User: What surface does this 81-residue minibinder cover on its target, a fluoroacetyl-CoA-specific thioesterase-like domain-containing protein from Bacteroidota?

Target: MDSIITKGLKGEQQETVSEHSTARRYGSGNVDVYATPAMIALMETTALKSIAMYLPEGMTSVGTEVNIKHLRASAVGHHLRCESRVIEVQGRKIVFDVSVWDDELLVGHGTHTRVVVDSQKFMSQF

Starting binder: QNPEAVAFAEEEKEKYSAFIRGNLEQNGNSEDEAEEALQEAANRLIEQGSIDSSDAFDIFFDVVDEWIKEHEEAEAAAAQQ

Folding the sequences together gives this model.
């Protein structure tokens, strides 16, 4: 059975909180804990990578919506695990369930929407 | 029909096959309906005479959108009974 983009397709990625991924470094807060925008980037890249090999040649996906909650602060040195799961596939639109964990503790979760585009066509509009 | 356009459309049909079959089948279309969609998109590309992958992208996804919409409308009509 060939792998295809279907509901339930999963992605996983790990990230260790560094001094470069803190709210202070991002400019999104004055504390040295994992930045909300850094968590969003981890969620996006996890979803992106989870489907990339199954897209036709010349195509990629671009993010159009992020609806998440950041529920737990994480200090520098914490090991985070992001999980994505496809929950909707409709034409060019792919919706993901995304979660970030510190061991068994939920750090953040929500949904993320990506749209499949032809890379050359997408860039030509600029 | 332009032979280059026919060859291109056949290549594009193969390129899109797994993605479109999975997409349409998850949205209620049968295997046969997915094949019909792929062939319809290829035919439109041939009729356009294009060998441009950007045109193929538009045509193949236009057809996918049409097949999904038609199925959704049929289900909505049935639910109004």

Advisor: The binder's first helix lies across the target's loops around Ile5 and Pro56, reaching Val89 and Gly91. Its third helix covers the target's Met59, Gln90 to Arg92, Val116 to Asp118, and Lys121. All structures and outcomes here are computed, not measured.

User: How does binding shift, if at all, with tyrosine in place of the binder's Phe57?

Advisor: It shifts upward in the prediction, making this variant the current lead. The ring, on the third helix, stays against the target's Met59, Arg92, Val117 and Asp118, and now reaches Lys121. Its new hydroxyl probably helps by hydrogen bonding to the target's Val116 backbone.

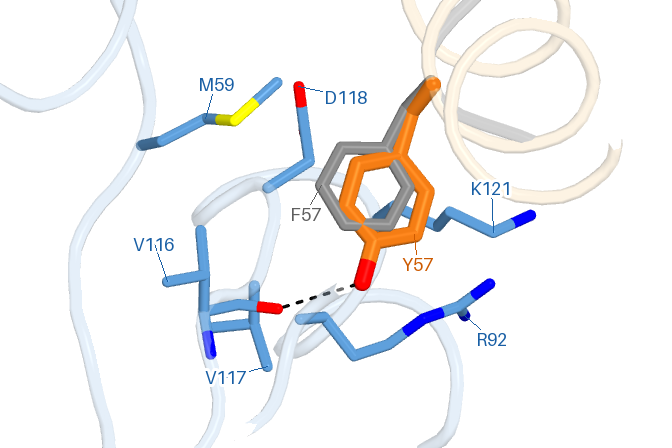
Tyrosine (orange) in place of Phe57 (gray), with target residues Met59, Arg92, Val116, Val117, Asp118 and Lys121 in blue. Throughout, dashed lines are the polar contacts of just the one model drawn; only those that persist from model to model count as bonds in the text.

User: How would you rate isoleucine in place of Tyr57?

Advisor: Very harmful to binding, most likely. Isoleucine touches only the target's Asp118, and the bond to Val116 disappears. A short, branched side chain apparently cannot span the patch that either aromatic ring covers.

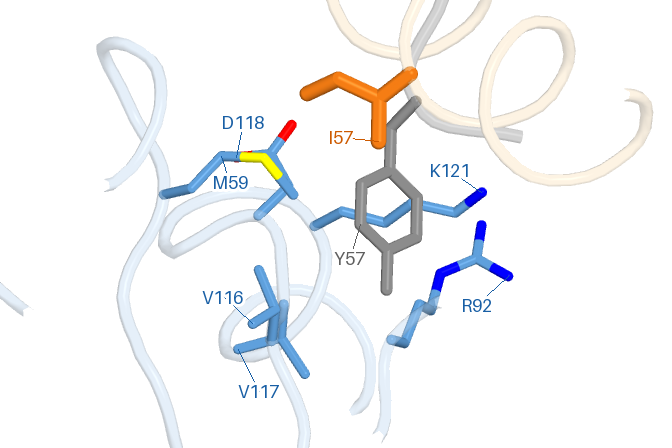
Isoleucine in place of Tyr57, with target Met59, Arg92, Val116 and Asp118.

User: Do tyrosine in place of Phe19 and arginine in place of Gln26 damage the interface?

Advisor: Yes, binding likely suffers greatly. On the first helix, Tyr19 keeps the old ring's contacts and adds a hydrogen bond to the target's Gly91 backbone. However, Gln26 bonds to the target backbone at Ile5 and Lys7, whereas arginine only grazes that area. Its length and positive charge may be awkward beside Lys7, though neither substitution is tested alone.

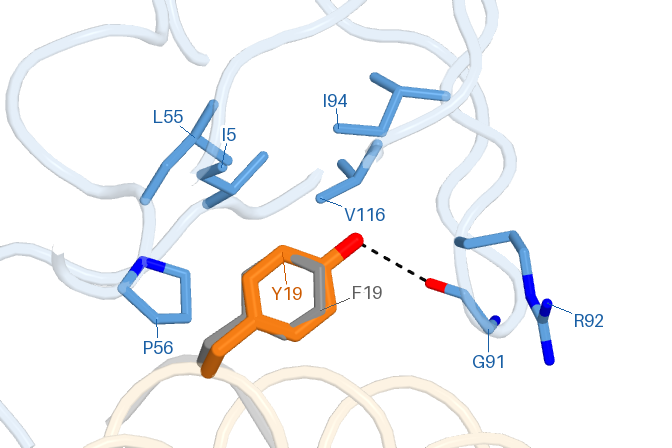
Tyrosine in place of Phe19, with target Ile5, Leu55, Pro56 and Gly91.

User: With glutamine in place of Asn27 and alanine in place of Ser54, does the binder retain less affinity than the current lead?

Advisor: Yes, it is predicted to retain less. Glutamine preserves the hydrogen bond to the target's Val89 backbone. Alanine still touches the target's Lys121 but lacks serine's hydroxyl to bond with it, which may contribute to the loss.

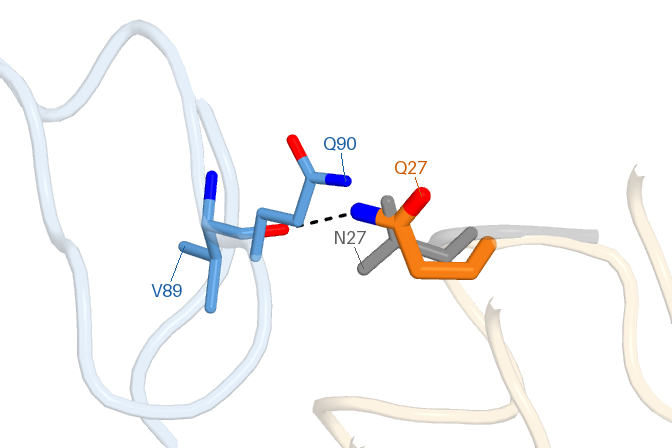
Glutamine in place of Asn27, with target Val89 and Gln90.

User: Does phenylalanine in place of Glu72 strengthen or weaken the complex?

Advisor: Neither: predicted binding is about the same, so Glu72 stays. Its hydrogen bond to the target's Gln90 goes, and the ring finds no lasting partner, suggesting that this bond contributes little.

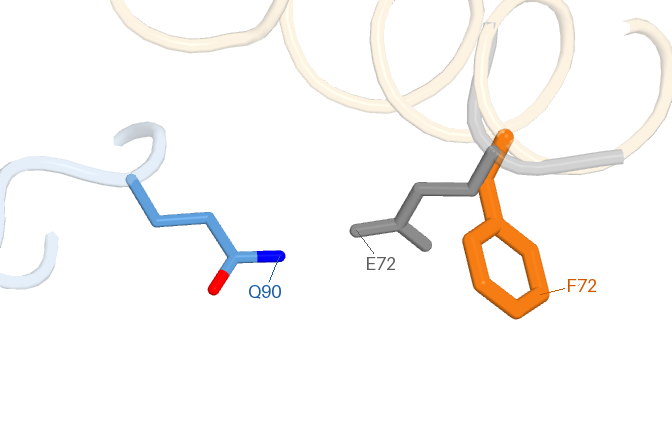
Phenylalanine in place of Glu72, with target Gln90.

User: Verdict on aspartate in place of Asn23 and arginine in place of Val64?

Advisor: Strongly detrimental in the prediction. Asn23 hydrogen bonds to the target's Gly91 backbone, and Val64 skims that same glycine. The variant cannot be placed reliably, so its contacts are unknown, but new charges may be hard to accommodate so near the backbone.

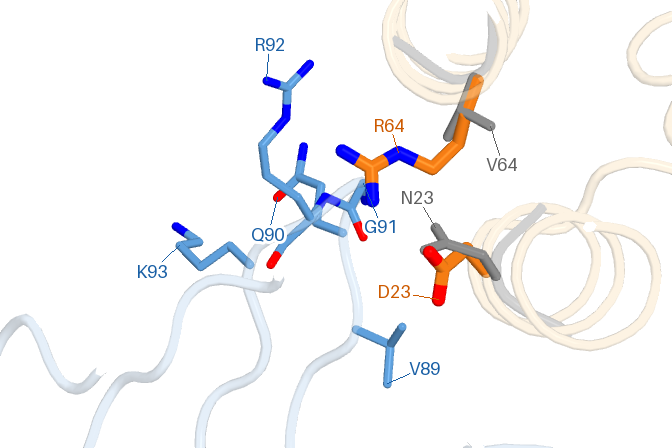
Aspartate in place of Asn23 and arginine in place of Val64, overlaid on the earlier pose beside target Val89 to Lys93.

User: Which way does binding move with phenylalanine in place of Asn27?

Advisor: Sharply downward, as modelled. The hydrogen bond to the target's Val89 backbone is lost, and the ring makes no stable contact in return. The binder's Lys15 also leaves the target's Glu57. The strand at Val89 seems to prefer a polar partner here.

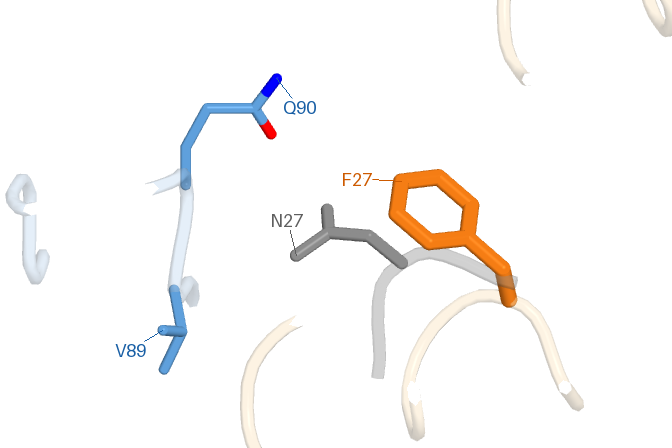
Phenylalanine in place of Asn27, with target Val89 and Gln90.

User: Rate glutamate in place of Asp58 together with tyrosine in place of Phe61.

Advisor: Very harmful, most likely. In the current lead, Asp58 forms a salt bridge with the target's Lys121, and Phe61 rests against its Met59, Gly91 and Arg92. No dependable arrangement emerges for the variant. Both substitutions are conservative, but both add length where room may be scarce.

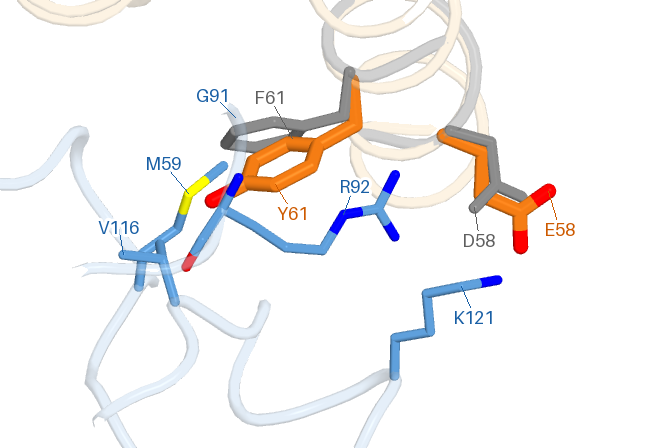
Glutamate in place of Asp58 and tyrosine in place of Phe61, overlaid on the earlier pose beside target Met59, Arg92 and Lys121.

User: Is the interface damaged by glutamine in place of Glu25 and threonine in place of Gln26?

Advisor: No, binding likely benefits, and this becomes the current lead. Gln25 brushes the target's Ile4 and Thr6, where glutamate has no consistent contact. Thr26 sits against the target's Lys7 and Val89, giving up glutamine's backbone hydrogen bonds. These contacts do not clearly explain the gain; either the removed charge or the more compact side chain could help.

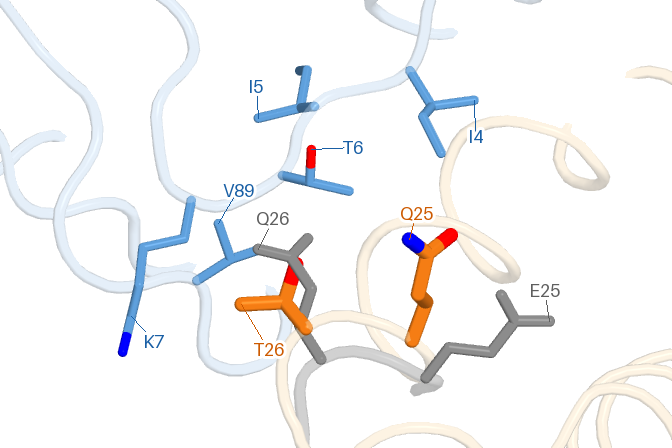
Glutamine in place of Glu25 and threonine in place of Gln26, with target Ile4 to Lys7 and Val89.

User: Does the variant with aspartate in place of Tyr16 and glutamate in place of Asp65 retain less affinity?

Advisor: Yes, far less is predicted. Tyr16 covers the target's Met59, while aspartate meets only Pro56. Glu65 makes a salt bridge with the target's Arg92, so the likelier cause is trading a ring for a charge beside hydrophobic Met59.

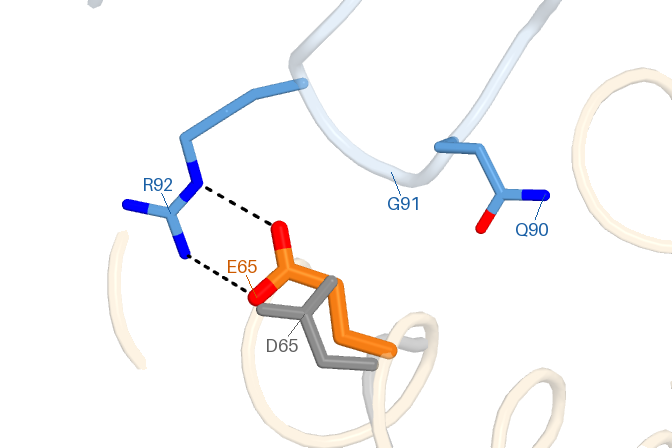
Glutamate in place of Asp65, with target Gln90, Gly91 and Arg92.

User: Is the complex stronger or weaker with phenylalanine in place of Lys15?

Advisor: Much weaker, by prediction. Lysine lies along the target's Pro56 and Glu57 and bonds to the latter's backbone. The variant's placement is uncertain, but a rigid ring may suit this loop less than a flexible, polar side chain does.

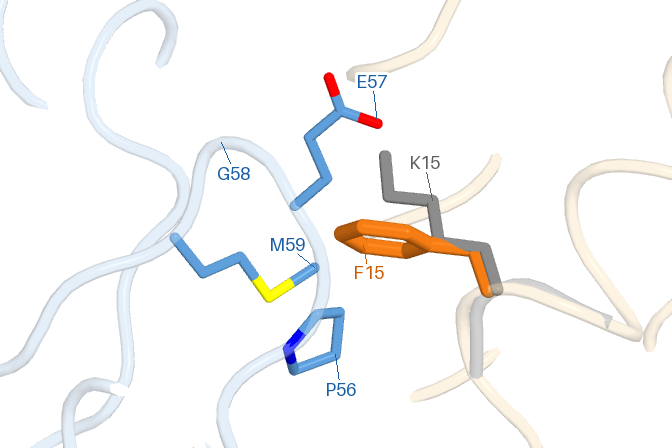
Phenylalanine in place of Lys15, overlaid on the earlier pose beside target Pro56 to Met59.

User: Verdict on tyrosine in place of Phe19 and isoleucine in place of Thr26?

Advisor: Beneficial in the prediction, and both join the current lead. Tyr19 exchanges the target's Val116 for Ile94 and hydrogen bonds to its Gly91 backbone. Ile26 keeps the target's Lys7 and Val89 while extending to Ile5 and Thr6. Either could help, and the result suggests that arginine is the problem in the earlier Tyr19 variant.

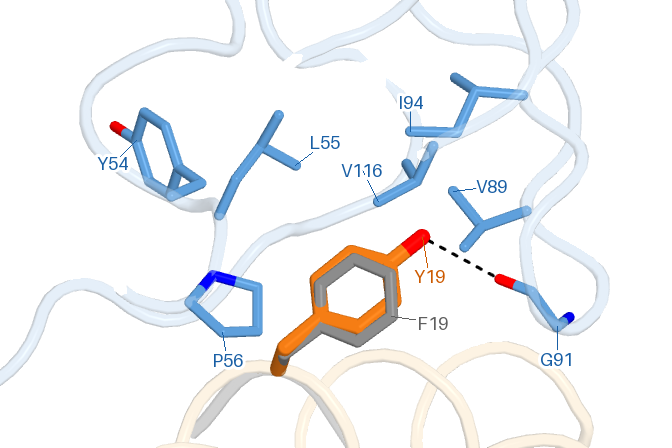
Tyrosine in place of Phe19, with target Leu55, Pro56, Gly91 and Ile94.

User: How does binding shift with valine in place of Tyr19 and aspartate in place of Ser54?

Advisor: It is expected to fall steeply. Valine reaches only the target's Val116, abandoning Ile5, Leu55, Pro56, Ile94 and the Gly91 bond. Asp54 loses serine's hydrogen bond to the target's Lys121 and sits near its negatively charged Asp118. Lost packing and repulsion may both contribute.

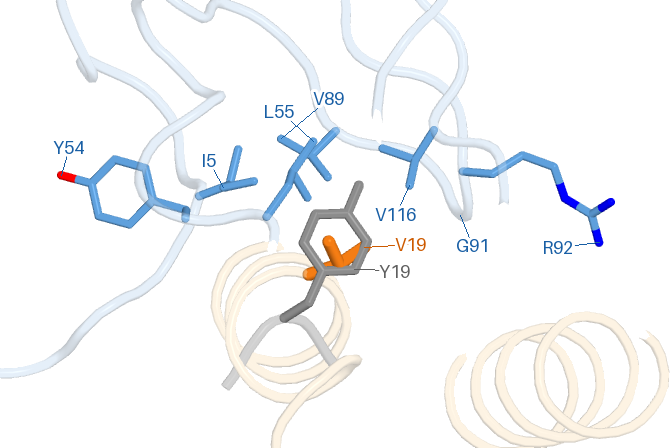
Valine in place of Tyr19, with target Ile5, Leu55, Gly91 and Val116.

User: How do you rate phenylalanine in place of Tyr19 with glutamine in place of Ile26?

Advisor: Harmful, most likely. Gln26 recovers its bonds to the target backbone at Ile5 and Lys7, while Phe19 cannot bond to the target's Gly91. Tyrosine's hydroxyl and isoleucine's nonpolar fit together appear to outweigh the restored bonds.

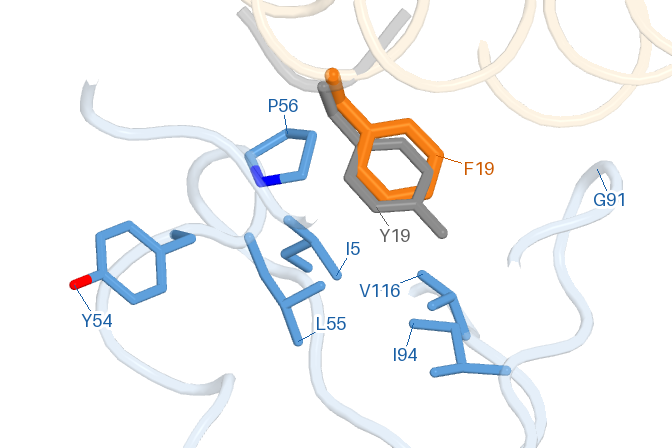
Phenylalanine in place of Tyr19, with target Ile5, Leu55, Gly91 and Ile94.

User: Does leucine in place of Val64 damage the interface?

Advisor: Yes, binding likely suffers. Leucine presses against the target's Gly91, which valine only skims, but the binder's Tyr19, Asn23 and Ile26 lose touch with the target's Ile94, Val89 and Ile5, respectively. Extra bulk on the third helix may unsettle the first.

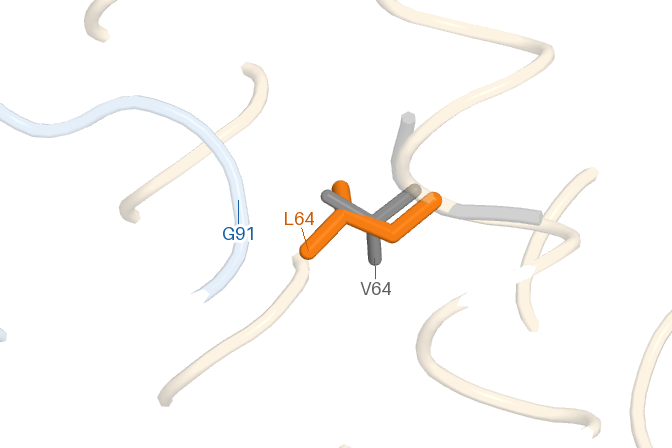
Leucine in place of Val64, with target Gly91.

User: Is less affinity retained with asparagine in place of Lys15 and isoleucine in place of Ser54?

Advisor: Yes, the computed affinity is lower. Asn15 keeps the target's Pro56 and Glu57 and regains a Glu57 backbone bond that the current lead lacks. Ile54 touches the target's Lys121 without bonding to it. As with alanine, the missing serine hydroxyl is a plausible cause.

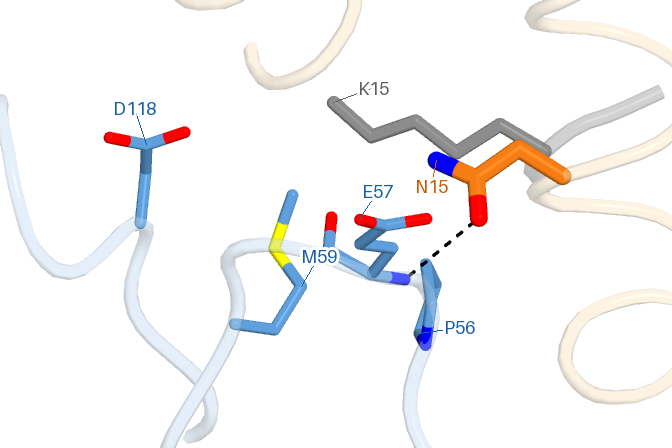
Asparagine in place of Lys15, with target Pro56, Glu57, Met59 and Asp118.

User: Do tyrosine in place of Lys15 and phenylalanine in place of Tyr19 strengthen or weaken the complex?

Advisor: They are predicted to weaken it greatly, leaving no trustworthy view of the contacts. Phe19 lacks the hydroxyl that bonds to the target's Gly91, and Tyr15 may fit the target's Pro56 loop as poorly as phenylalanine seems to.

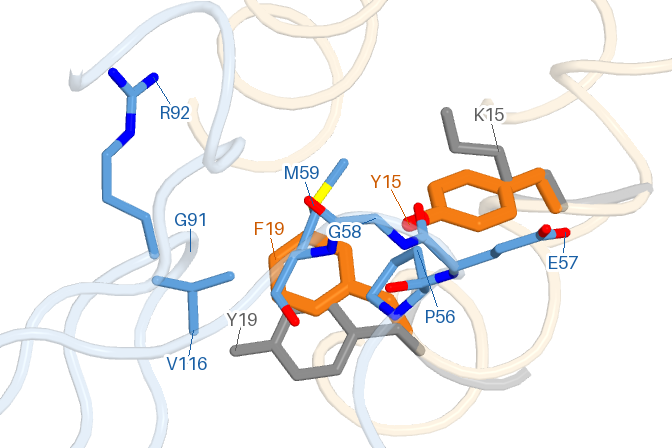
Tyrosine in place of Lys15 and phenylalanine in place of Tyr19, overlaid on the earlier pose beside target Pro56, Glu57 and Gly91.

User: Verdict on glutamine in place of Asp58 and serine in place of Asp65?

Advisor: Severely detrimental, as modelled. These aspartates form salt bridges with the target's Lys121 and Arg92, which neutral side chains cannot do. That may be why the variant settles into no clear position, though the two effects cannot be separated.

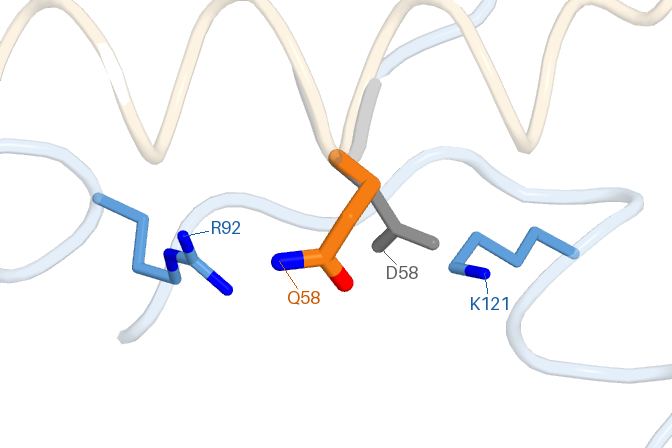
Glutamine in place of Asp58, overlaid on the earlier pose beside target Arg92 and Lys121.

User: How does binding shift with glutamate in place of Tyr16 and serine in place of Asn27?

Advisor: Far downward, in the prediction. The ring against the target's Pro56 and Met59 is gone, and serine may be too short to reach its Val89 backbone. This remains inference, since the variant's binding geometry is unresolved.

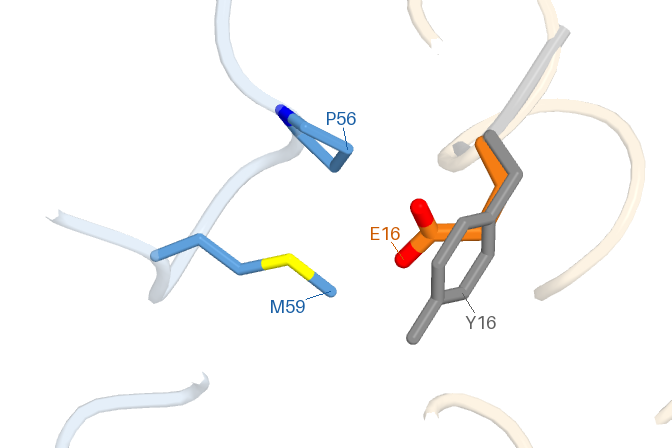
Glutamate in place of Tyr16, overlaid on the earlier pose beside target Pro56 and Met59.

User: Which design comes out best?

Advisor: The one with tyrosine in place of both Phe19 and Phe57, glutamine in place of Glu25 and isoleucine in place of Gln26. Its interface is confidently modelled, and its predicted binding is far better than the starting binder's.

Final binder: QNPEAVAFAEEEKEKYSAYIRGNLQINGNSEDEAEEALQEAANRLIEQGSIDSSDAYDIFFDVVDEWIKEHEEAEAAAAQQ

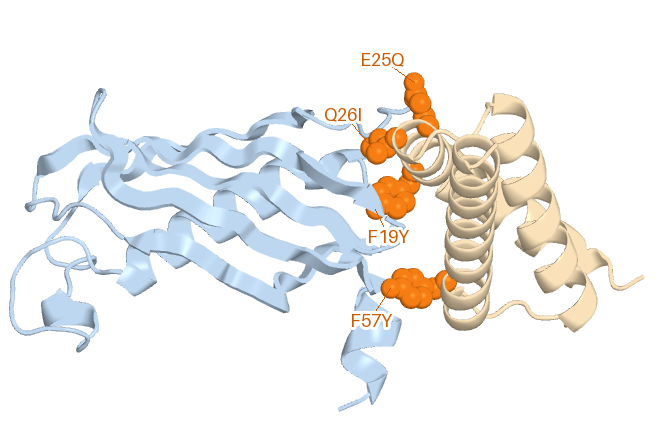
The final complex, with the target pale blue, the binder pale orange and side chains that differ from the start as orange spheres.

User: What does this target want from a binder?

Advisor: The predictions favor tyrosines at binder positions 19 and 57, covering hydrophobic surface while bonding to the target backbone at Gly91 and Val116. Only the gain at 57 is isolated; Tyr19 arrives with nonpolar Ile26. They also favor keeping the rings of Tyr16 and Phe61 on the target's Met59, the amides of Asn23 and Asn27 at its Gly91 and Val89, Ser54 and Asp58 beside its Lys121, and Asp65 beside its Arg92, although most of that evidence comes from paired substitutions.

Binder position 72 appears tolerant. The predictions argue against rings at 15 or 27, branched aliphatic side chains at 19 or 57, extra bulk at 64, arginine at 26, and negative charge at 16, 23 or 54.